Designing a nanobody against Streptomyces flavodoxin

A tryptophan set in a helix is the most distinctive residue of this site on Streptomyces flavodoxin, which also takes in loops and short stretches of strand. All structures and binding outcomes here are computed estimates, and none has been tested by experiment.

Target sequence: MHVLVGYATAHGSTRGVAERLAATLDRAGLKTDIRPLEAVDDADAYGAFVLGSAVHNQSWLDPAKGFVRDDLELLGSRPVWLFSVGMPGALRGPWRRMGPLEAPAILRSLPAGLSYRSHELFSGVILREHLPFGGRVGFRLMGGRYGDYRDWSAIAGWASRIATELVRT

Starting nanobody: EVQLVESGGGLVQAGGSLRLFCAASGFTSSLDVMAWLRQAPGKRREWVALIHNSRIIGYAKSVKDRFTISRDNAKNTVSLQMNSLKPEDTAIYFCAKLEFSEGGLDVSWGQGTQVTVSS

Predicted starting complex, target first:
Amino acid sequence: MHVLVGYATAHGSTRGVAERLAATLDRAGLKTDIRPLEAVDDADAYGAFVLGSAVHNQSWLDPAKGFVRDDLELLGSRPVWLFSVGMPGALRGPWRRMGPLEAPAILRSLPAGLSYRSHELFSGVILREHLPFGGRVGFRLMGGRYGDYRDWSAIAGWASRIATELVRT
Amino acid sequence: EVQLVESGGGLVQAGGSLRLFCAASGFTSSLDVMAWLRQAPGKRREWVALIHNSRIIGYAKSVKDRFTISRDNAKNTVSLQMNSLKPEDTAIYFCAKLEFSEGGLDVSWGQGTQVTVSS
């Protein structure tokens, strides 16, 4: 019953999601560590995994992909949940539908054969300084607004479902 | 690296039609967002149409019902059919590829193709 919440982040919003997931699991009575995936020394120490990454170009960051690749056999023998942090919540109108369409692409970018219980795509934080020049133009043209789009209720709700599953086993 | 090349621009009379094409070289993905933008003389670049796969499509209000964006994933091309053209549609039209990520949106641009609508 020792759970790892492992994450990779570019700008820190993924860390905040991971912190809320870990706090919810801990409050449910699970022994929970939260760590950047590049700082995990011994994955074999954990009985269950909640792994996530910021999304770049419909893919997880390299440290997160590397962890999954390097520990693929171990992860296949233990309960695994996945989360991704992107920007679907910042999109307006018809563009809000793009988020669900991106999740399959994200999952295809991960090592083949990875076994997991579920995957959630959460929104992160979008700030002007996070965008390259061309991205600022495109974002504003699509009616985007900067801000913190993290849905803390959805994040905590997903972690509560994970805790329920781990208690049953 | 993706390269975007627009074609099909030219001179047309008001009320006429024109079809623009954008060819993308390099990596092909049906999940990329492709767009048309335009820039009239002395004006800022403005959004015209966006397409994500063949089903999620958006238009600027000024061109809705007159312009149609379409995509051929097999040929990695995007088209803009422009009907009922008006002099205010005169602009350089740019093809763009948009990539979503944590923290934002990257845009790659083509060189543009001139469309001139005479009154």

Each mutant is made from, and compared with, the best design so far, called the parent. Swaps are always in the binder, whose binding loops are CDR1, CDR2 and CDR3. The starting design has no reliable predicted placement on the target.

What does L50E/S101I/G104K do in CDR2 and CDR3?

Result: It scores below the parent. Adding opposite charges and a branched hydrophobic side chain leaves the binder without a clear pose, so no contacts explain the drop.

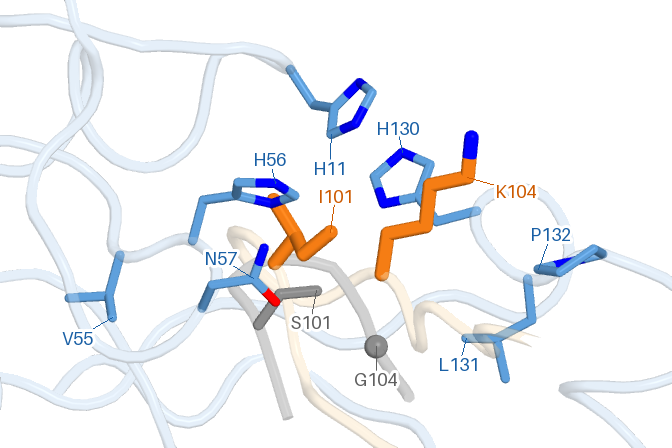
S101I and G104K near target H11, H56 and H130, with old side chains gray, new ones orange and target residues blue. Only one of the repeated predictions is pictured each time, with dashes for its possible hydrogen bonds; some don't hold up in repeat predictions, and the text doesn't count them.

How does D32Y/F100V/D106T, in CDR1 and CDR3, fare?

Result: This mutant also scores below the parent. It removes two acidic groups and shrinks an aromatic side chain in CDR3, but its placement is too uncertain to interpret.

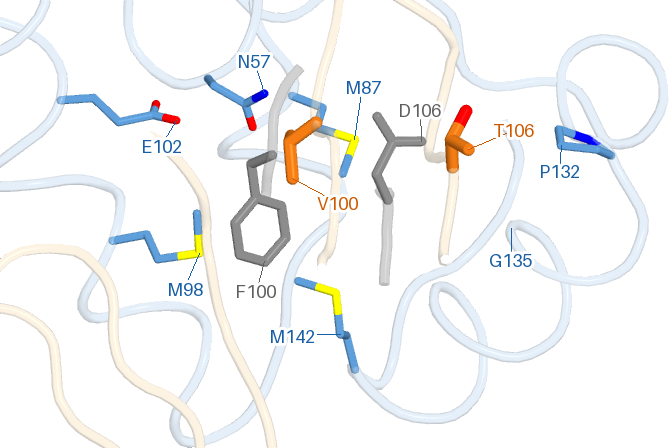
F100V and D106T near target M87, M98 and M142.

What happens with M34Y/G58H, in CDR1 and CDR2?

Result: The pair scores above the parent and is carried forward. A defined pose emerges, with binder H58 resting against target L141, while binder Y34 makes no consistent target contact. Histidine offers a packing surface that glycine lacks, and tyrosine may support the binder's loops, but neither swap is tested alone.

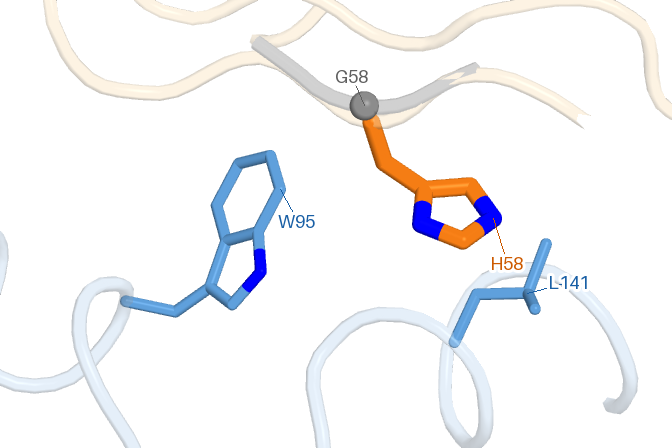
G58H near target W95 and L141, with the old binder laid onto the new pose.

How does CDR3 respond to L98Y/S101L/L105G?

Result: The mutant scores far below the parent and has no dependable pose. In the parent, binder L105 lies against target G138 and F139, while binder L98 and S101 only graze the surface. Glycine may give up useful hydrophobic packing, and the larger residues at 98 and 101 may crowd the loop.

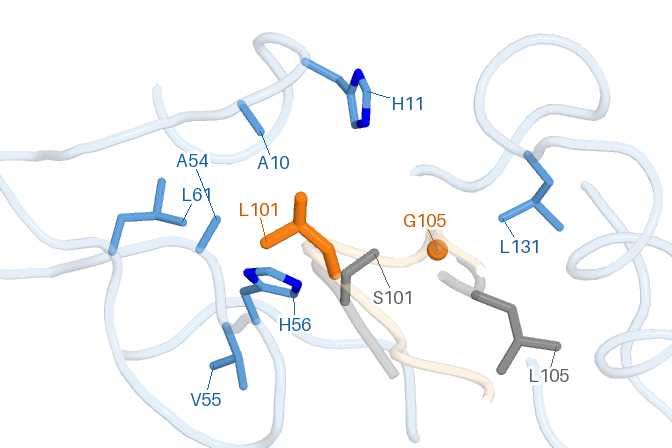
S101L and L105G near target V55, H56 and L131.

What comes of K97S/S101W/G103T, also in CDR3?

Result: It scores below the parent, and its placement is uncertain. Binder K97 has no stable target contact in the parent, but S101 brushes target H56 and M87, and G103 brushes target H11 and H130. Added bulk may fit poorly between these target loops.

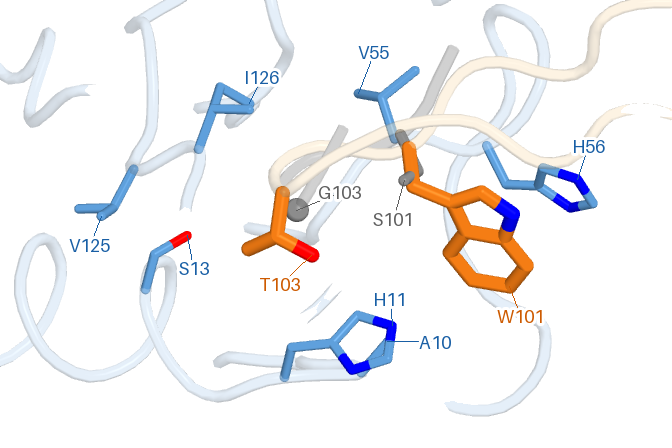
G103T and S101W near target H11, H56 and V125.

What does I56L change in CDR2?

Result: The mutant scores about level with the parent, which stays. Isoleucine contacts target W95, and leucine also reaches target P94 and M98, while binder E102 loses its packing against target H11. Either aliphatic shape seems acceptable beside the tryptophan.

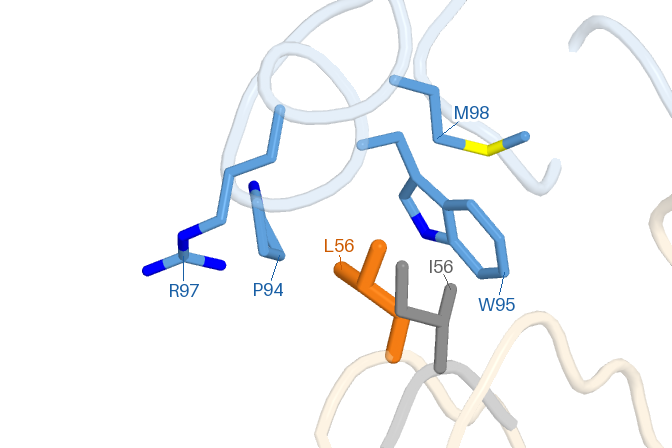
I56L near target P94, W95 and M98.

Where does L98V/S101A/E102H, in CDR3, leave the design?

Result: It scores far below the parent, with no clear pose. The parent's E102 fits against target H11, A54 and V85, hydrogen bonds to target S13, and pairs its backbone with that of target V55. A histidine ring may be unable to match glutamate's reach and charge, though trimming the lightly engaged binder L98 and S101 could also matter.

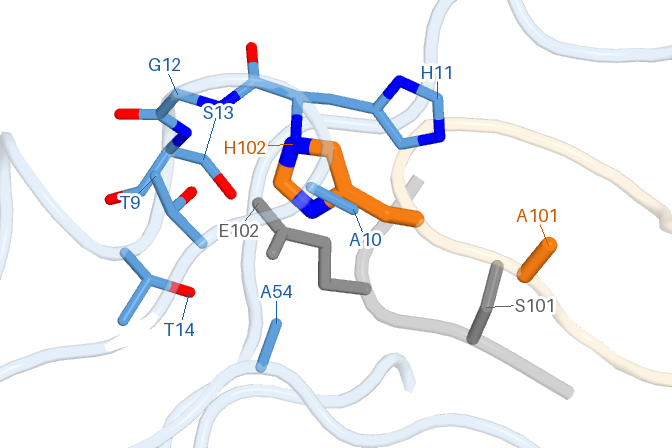
E102H and S101A near target H11, S13 and A54, with the mutant laid onto the parent's pose.

What is the effect of H52F/G103D, in CDR2 and CDR3?

Result: This pair scores far above the parent and replaces it. Where binder H52 meets only target M98, F52 spans target W95, M98 and L101, a hydrophobic patch that plausibly prefers a nonpolar ring. Binder D103 turns glycine's faint contacts into hydrogen bonds with target H11 and, through the backbone, H130. Elsewhere, binder E99 gains a hydrogen bond to the backbone of target N57, binder F100 reaches target F139, and binder E102 trades target H11 for G86. The credit cannot be divided between the swaps.

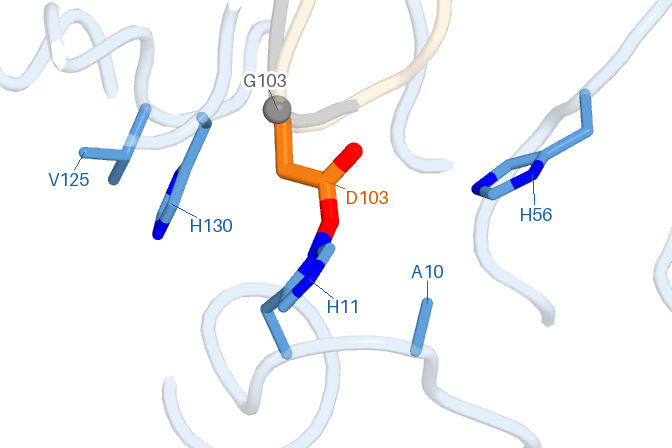
G103D near target H11, V125 and H130.

What does F52A/E102V do to the same loops?

Result: The mutant scores far below the parent and cannot be placed reliably. Alanine removes the ring that covers the target's W95 patch. Valine lacks the reach of binder E102 toward target A54, V85 and G86, and its branching may disturb backbone pairing with target V55 and V125. Either loss could account for the fall.

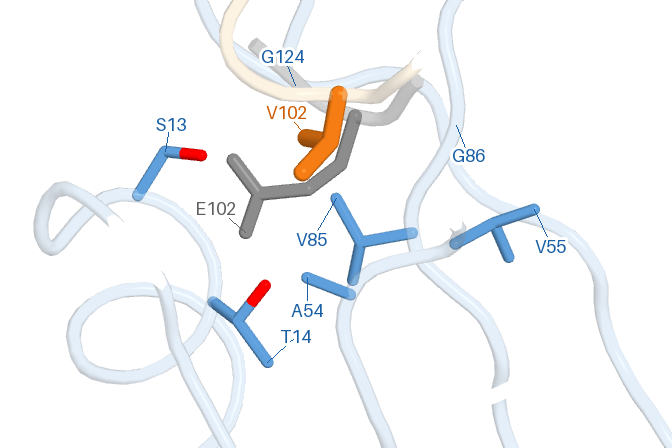
E102V near target S13, V55 and V85.

How does the CDR3 charge reversal E99R fare?

Result: Arginine scores above the parent and is kept. Like the glutamate, it touches and hydrogen bonds to target N57, although the bond to that residue's backbone disappears, as does binder L105's contact with target F139. The contacts do not explain the gain. One possibility is that positive charge better suits a surface carrying the target's own E102.

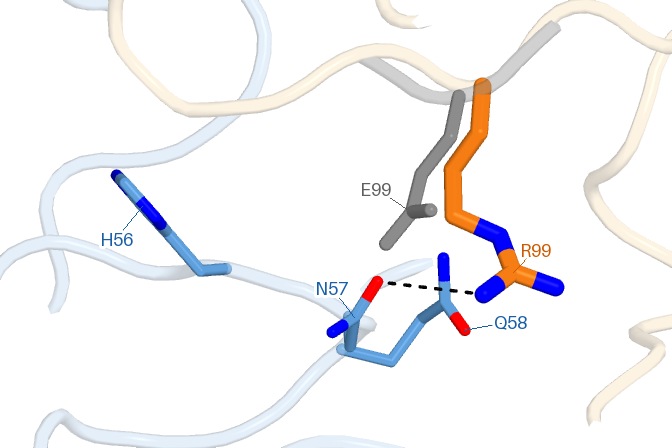
E99R near target H56, N57 and Q58.

What follows from L31F/F100V, in CDR1 and CDR3?

Result: It scores far below the parent, without a settled pose. In the parent, binder L31 sits against target Q58, L101 and E102, and binder F100 nestles among target M87, L91, M98, I126, F139 and M142. The swaps may overfill the first spot and underfill the second.

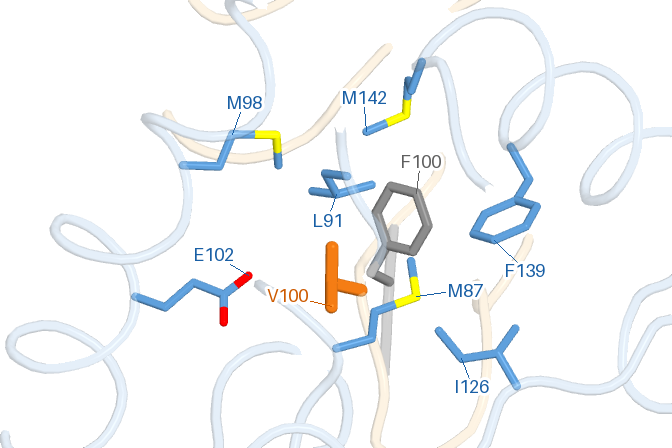
F100V near target M87, L91 and F139.

What about F52M/R99T/L105F, across CDR2 and CDR3?

Result: This mutant scores far below the parent, and its pose is unresolved. Methionine replaces the flat ring against target W95, threonine may be too short to reach target N57, and phenylalanine may crowd the leucine's place beside target L131 and G135. Their separate costs are unknown.

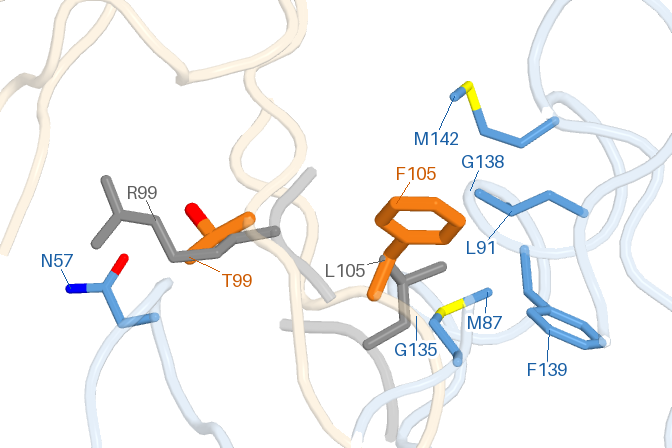
L105F and R99T near target N57, G135 and F139.

How does CDR3 take L98V/G104K?

Result: The pair scores far below the parent, leaving no trustworthy placement. In the parent, binder L98 only skims target G138 and M142, and binder G104 skims target I126, H130 and L131. Such light contacts explain little, but the loop's shape may depend on leucine's bulk or glycine's flexibility.

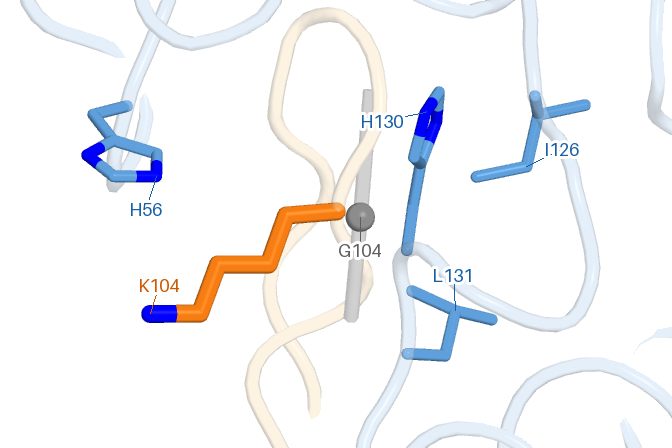
G104K near target I126, H130 and L131.

What do the neighboring CDR3 swaps F100W/S101F produce?

Result: Together they score far below the parent, with no definite pose. Tryptophan may be too large for the hydrophobic pocket around binder F100, or phenylalanine too large for the serine's spot against target H56.

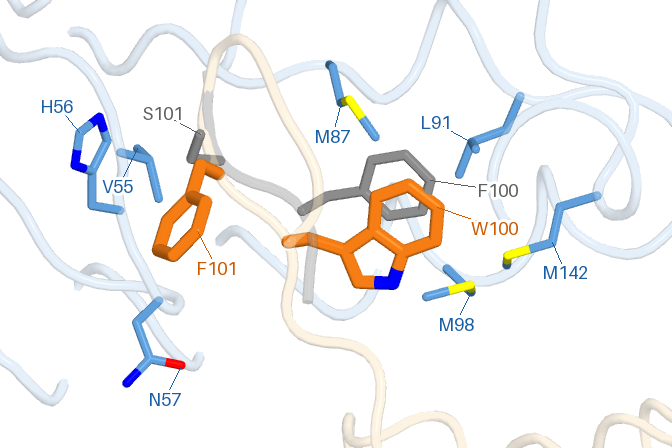
F100W and S101F near target H56, M87 and M98.

What does S54A do in CDR2?

Result: It scores roughly even with the parent and is not retained. Neither serine nor alanine makes lasting contact with the target, consistent with a hydroxyl that contributes little.

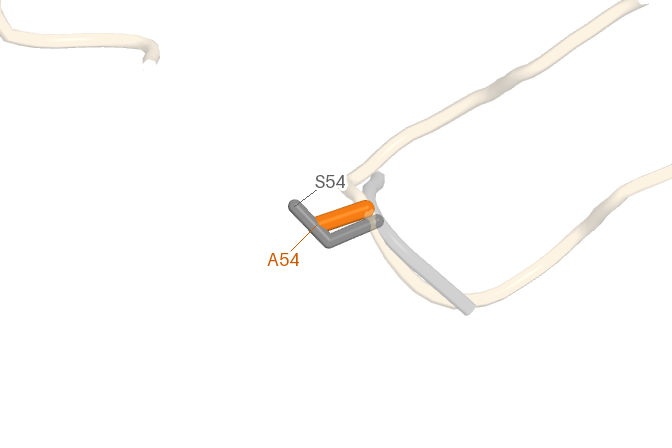
S54A, with no target residue close enough to be drawn.

How does F100V behave on its own?

Result: This single CDR3 swap scores far below the parent, and the pose becomes unreliable. Valine is hydrophobic too, but probably cannot span the pocket from target M87 and L91 to F139 and M142. The result isolates the value of binder F100 and agrees with both earlier mutants containing this swap.

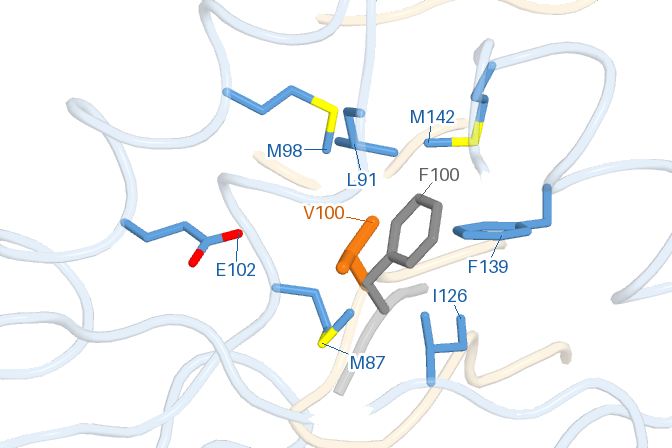
F100V near target M87, M98, F139 and M142.

What happens with N53T/S54A/D103G, in CDR2 and CDR3?

Result: The mutant scores above the parent and takes its place. Binder positions 53 and 54 make no persistent target contact before or after. Restoring glycine at 103 gives up the hydrogen bond to target H11, and binder E102 returns to that histidine while losing its backbone bond to target V125. Binder F100 also loses touch with target I126. These exchanges do not clearly explain the gain, but they suggest that the aspartate is dispensable.

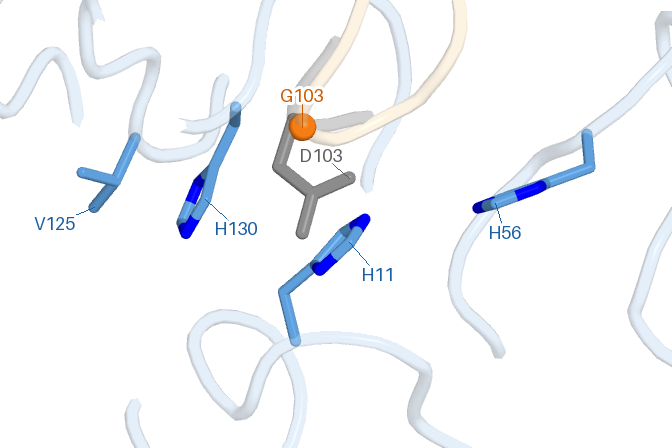
D103G near target H11, V125 and H130.

What is the effect of L50Y/R99D, in CDR2 and CDR3?

Result: It scores far below the parent, and the pose shifts. Binder L50 bridges target W95, L141 and M142, whereas tyrosine lies against W95 and M98 and hydrogen bonds to the backbone of target P94. Binder D99 still touches target N57 but lacks arginine's hydrogen bond. New contacts form, including binder R45 with target L141, yet binder F27, S29 and L31 lose their hold on target N57 and Q58. The larger ring may push the binder out of register, and the negative charge may add to the cost.

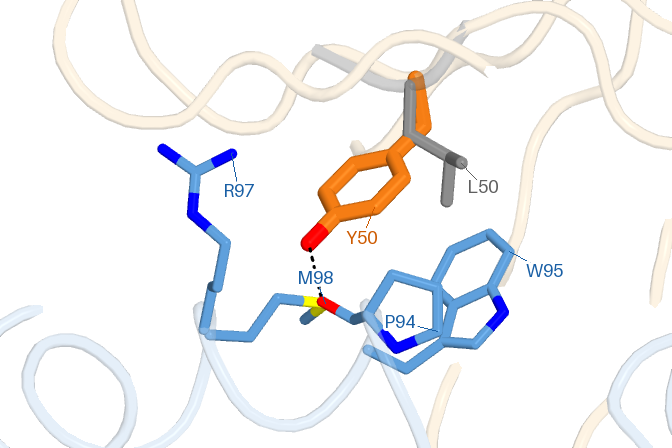
L50Y near target P94, W95 and M98, with the old binder laid onto the new pose.

The best design overall carries M34Y/H52F/N53T/S54A/G58H/E99R. It scores far above the start and has a confidently predicted interface.

Final nanobody: EVQLVESGGGLVQAGGSLRLFCAASGFTSSLDVYAWLRQAPGKRREWVALIFTARIIHYAKSVKDRFTISRDNAKNTVSLQMNSLKPEDTAIYFCAKLRFSEGGLDVSWGQGTQVTVSS

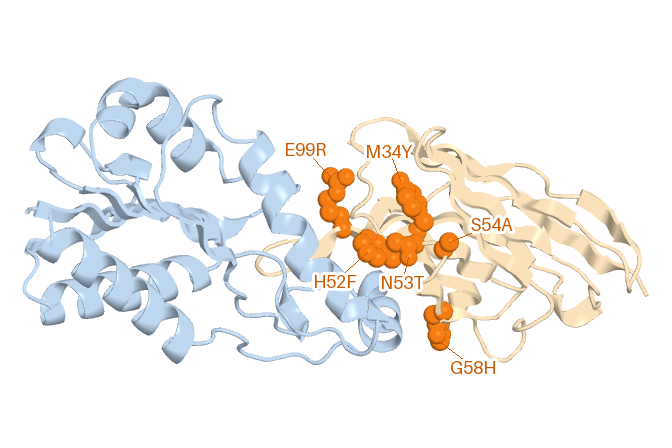
The final complex, with the target pale blue, the binder pale orange and side chains that differ from the start as orange spheres.

The predictions favor a binder that covers the target's hydrophobic helices with side chains of matching size. The clearest case is phenylalanine at binder position 100, among target M87, L91, M98, F139 and M142. Around target W95, they favor binder F52 with aliphatic residues at 33, 50 and 56, while binder H58 and framework W47 cover target L141.

At the polar parts of the site, the favored design has binder R99 bonding to target N57, binder S29 to target Q58, and binder E102 to target S13 and the backbone of V55. It keeps binder positions 101, 103 and 104 small, with leucines at 98 and 105. The predictions argue against shrinking F100 to valine and, less directly because the swaps come in combination, against replacing binder E102, removing the ring at 52, enlarging 31 or 50, or crowding CDR3 with bulky side chains.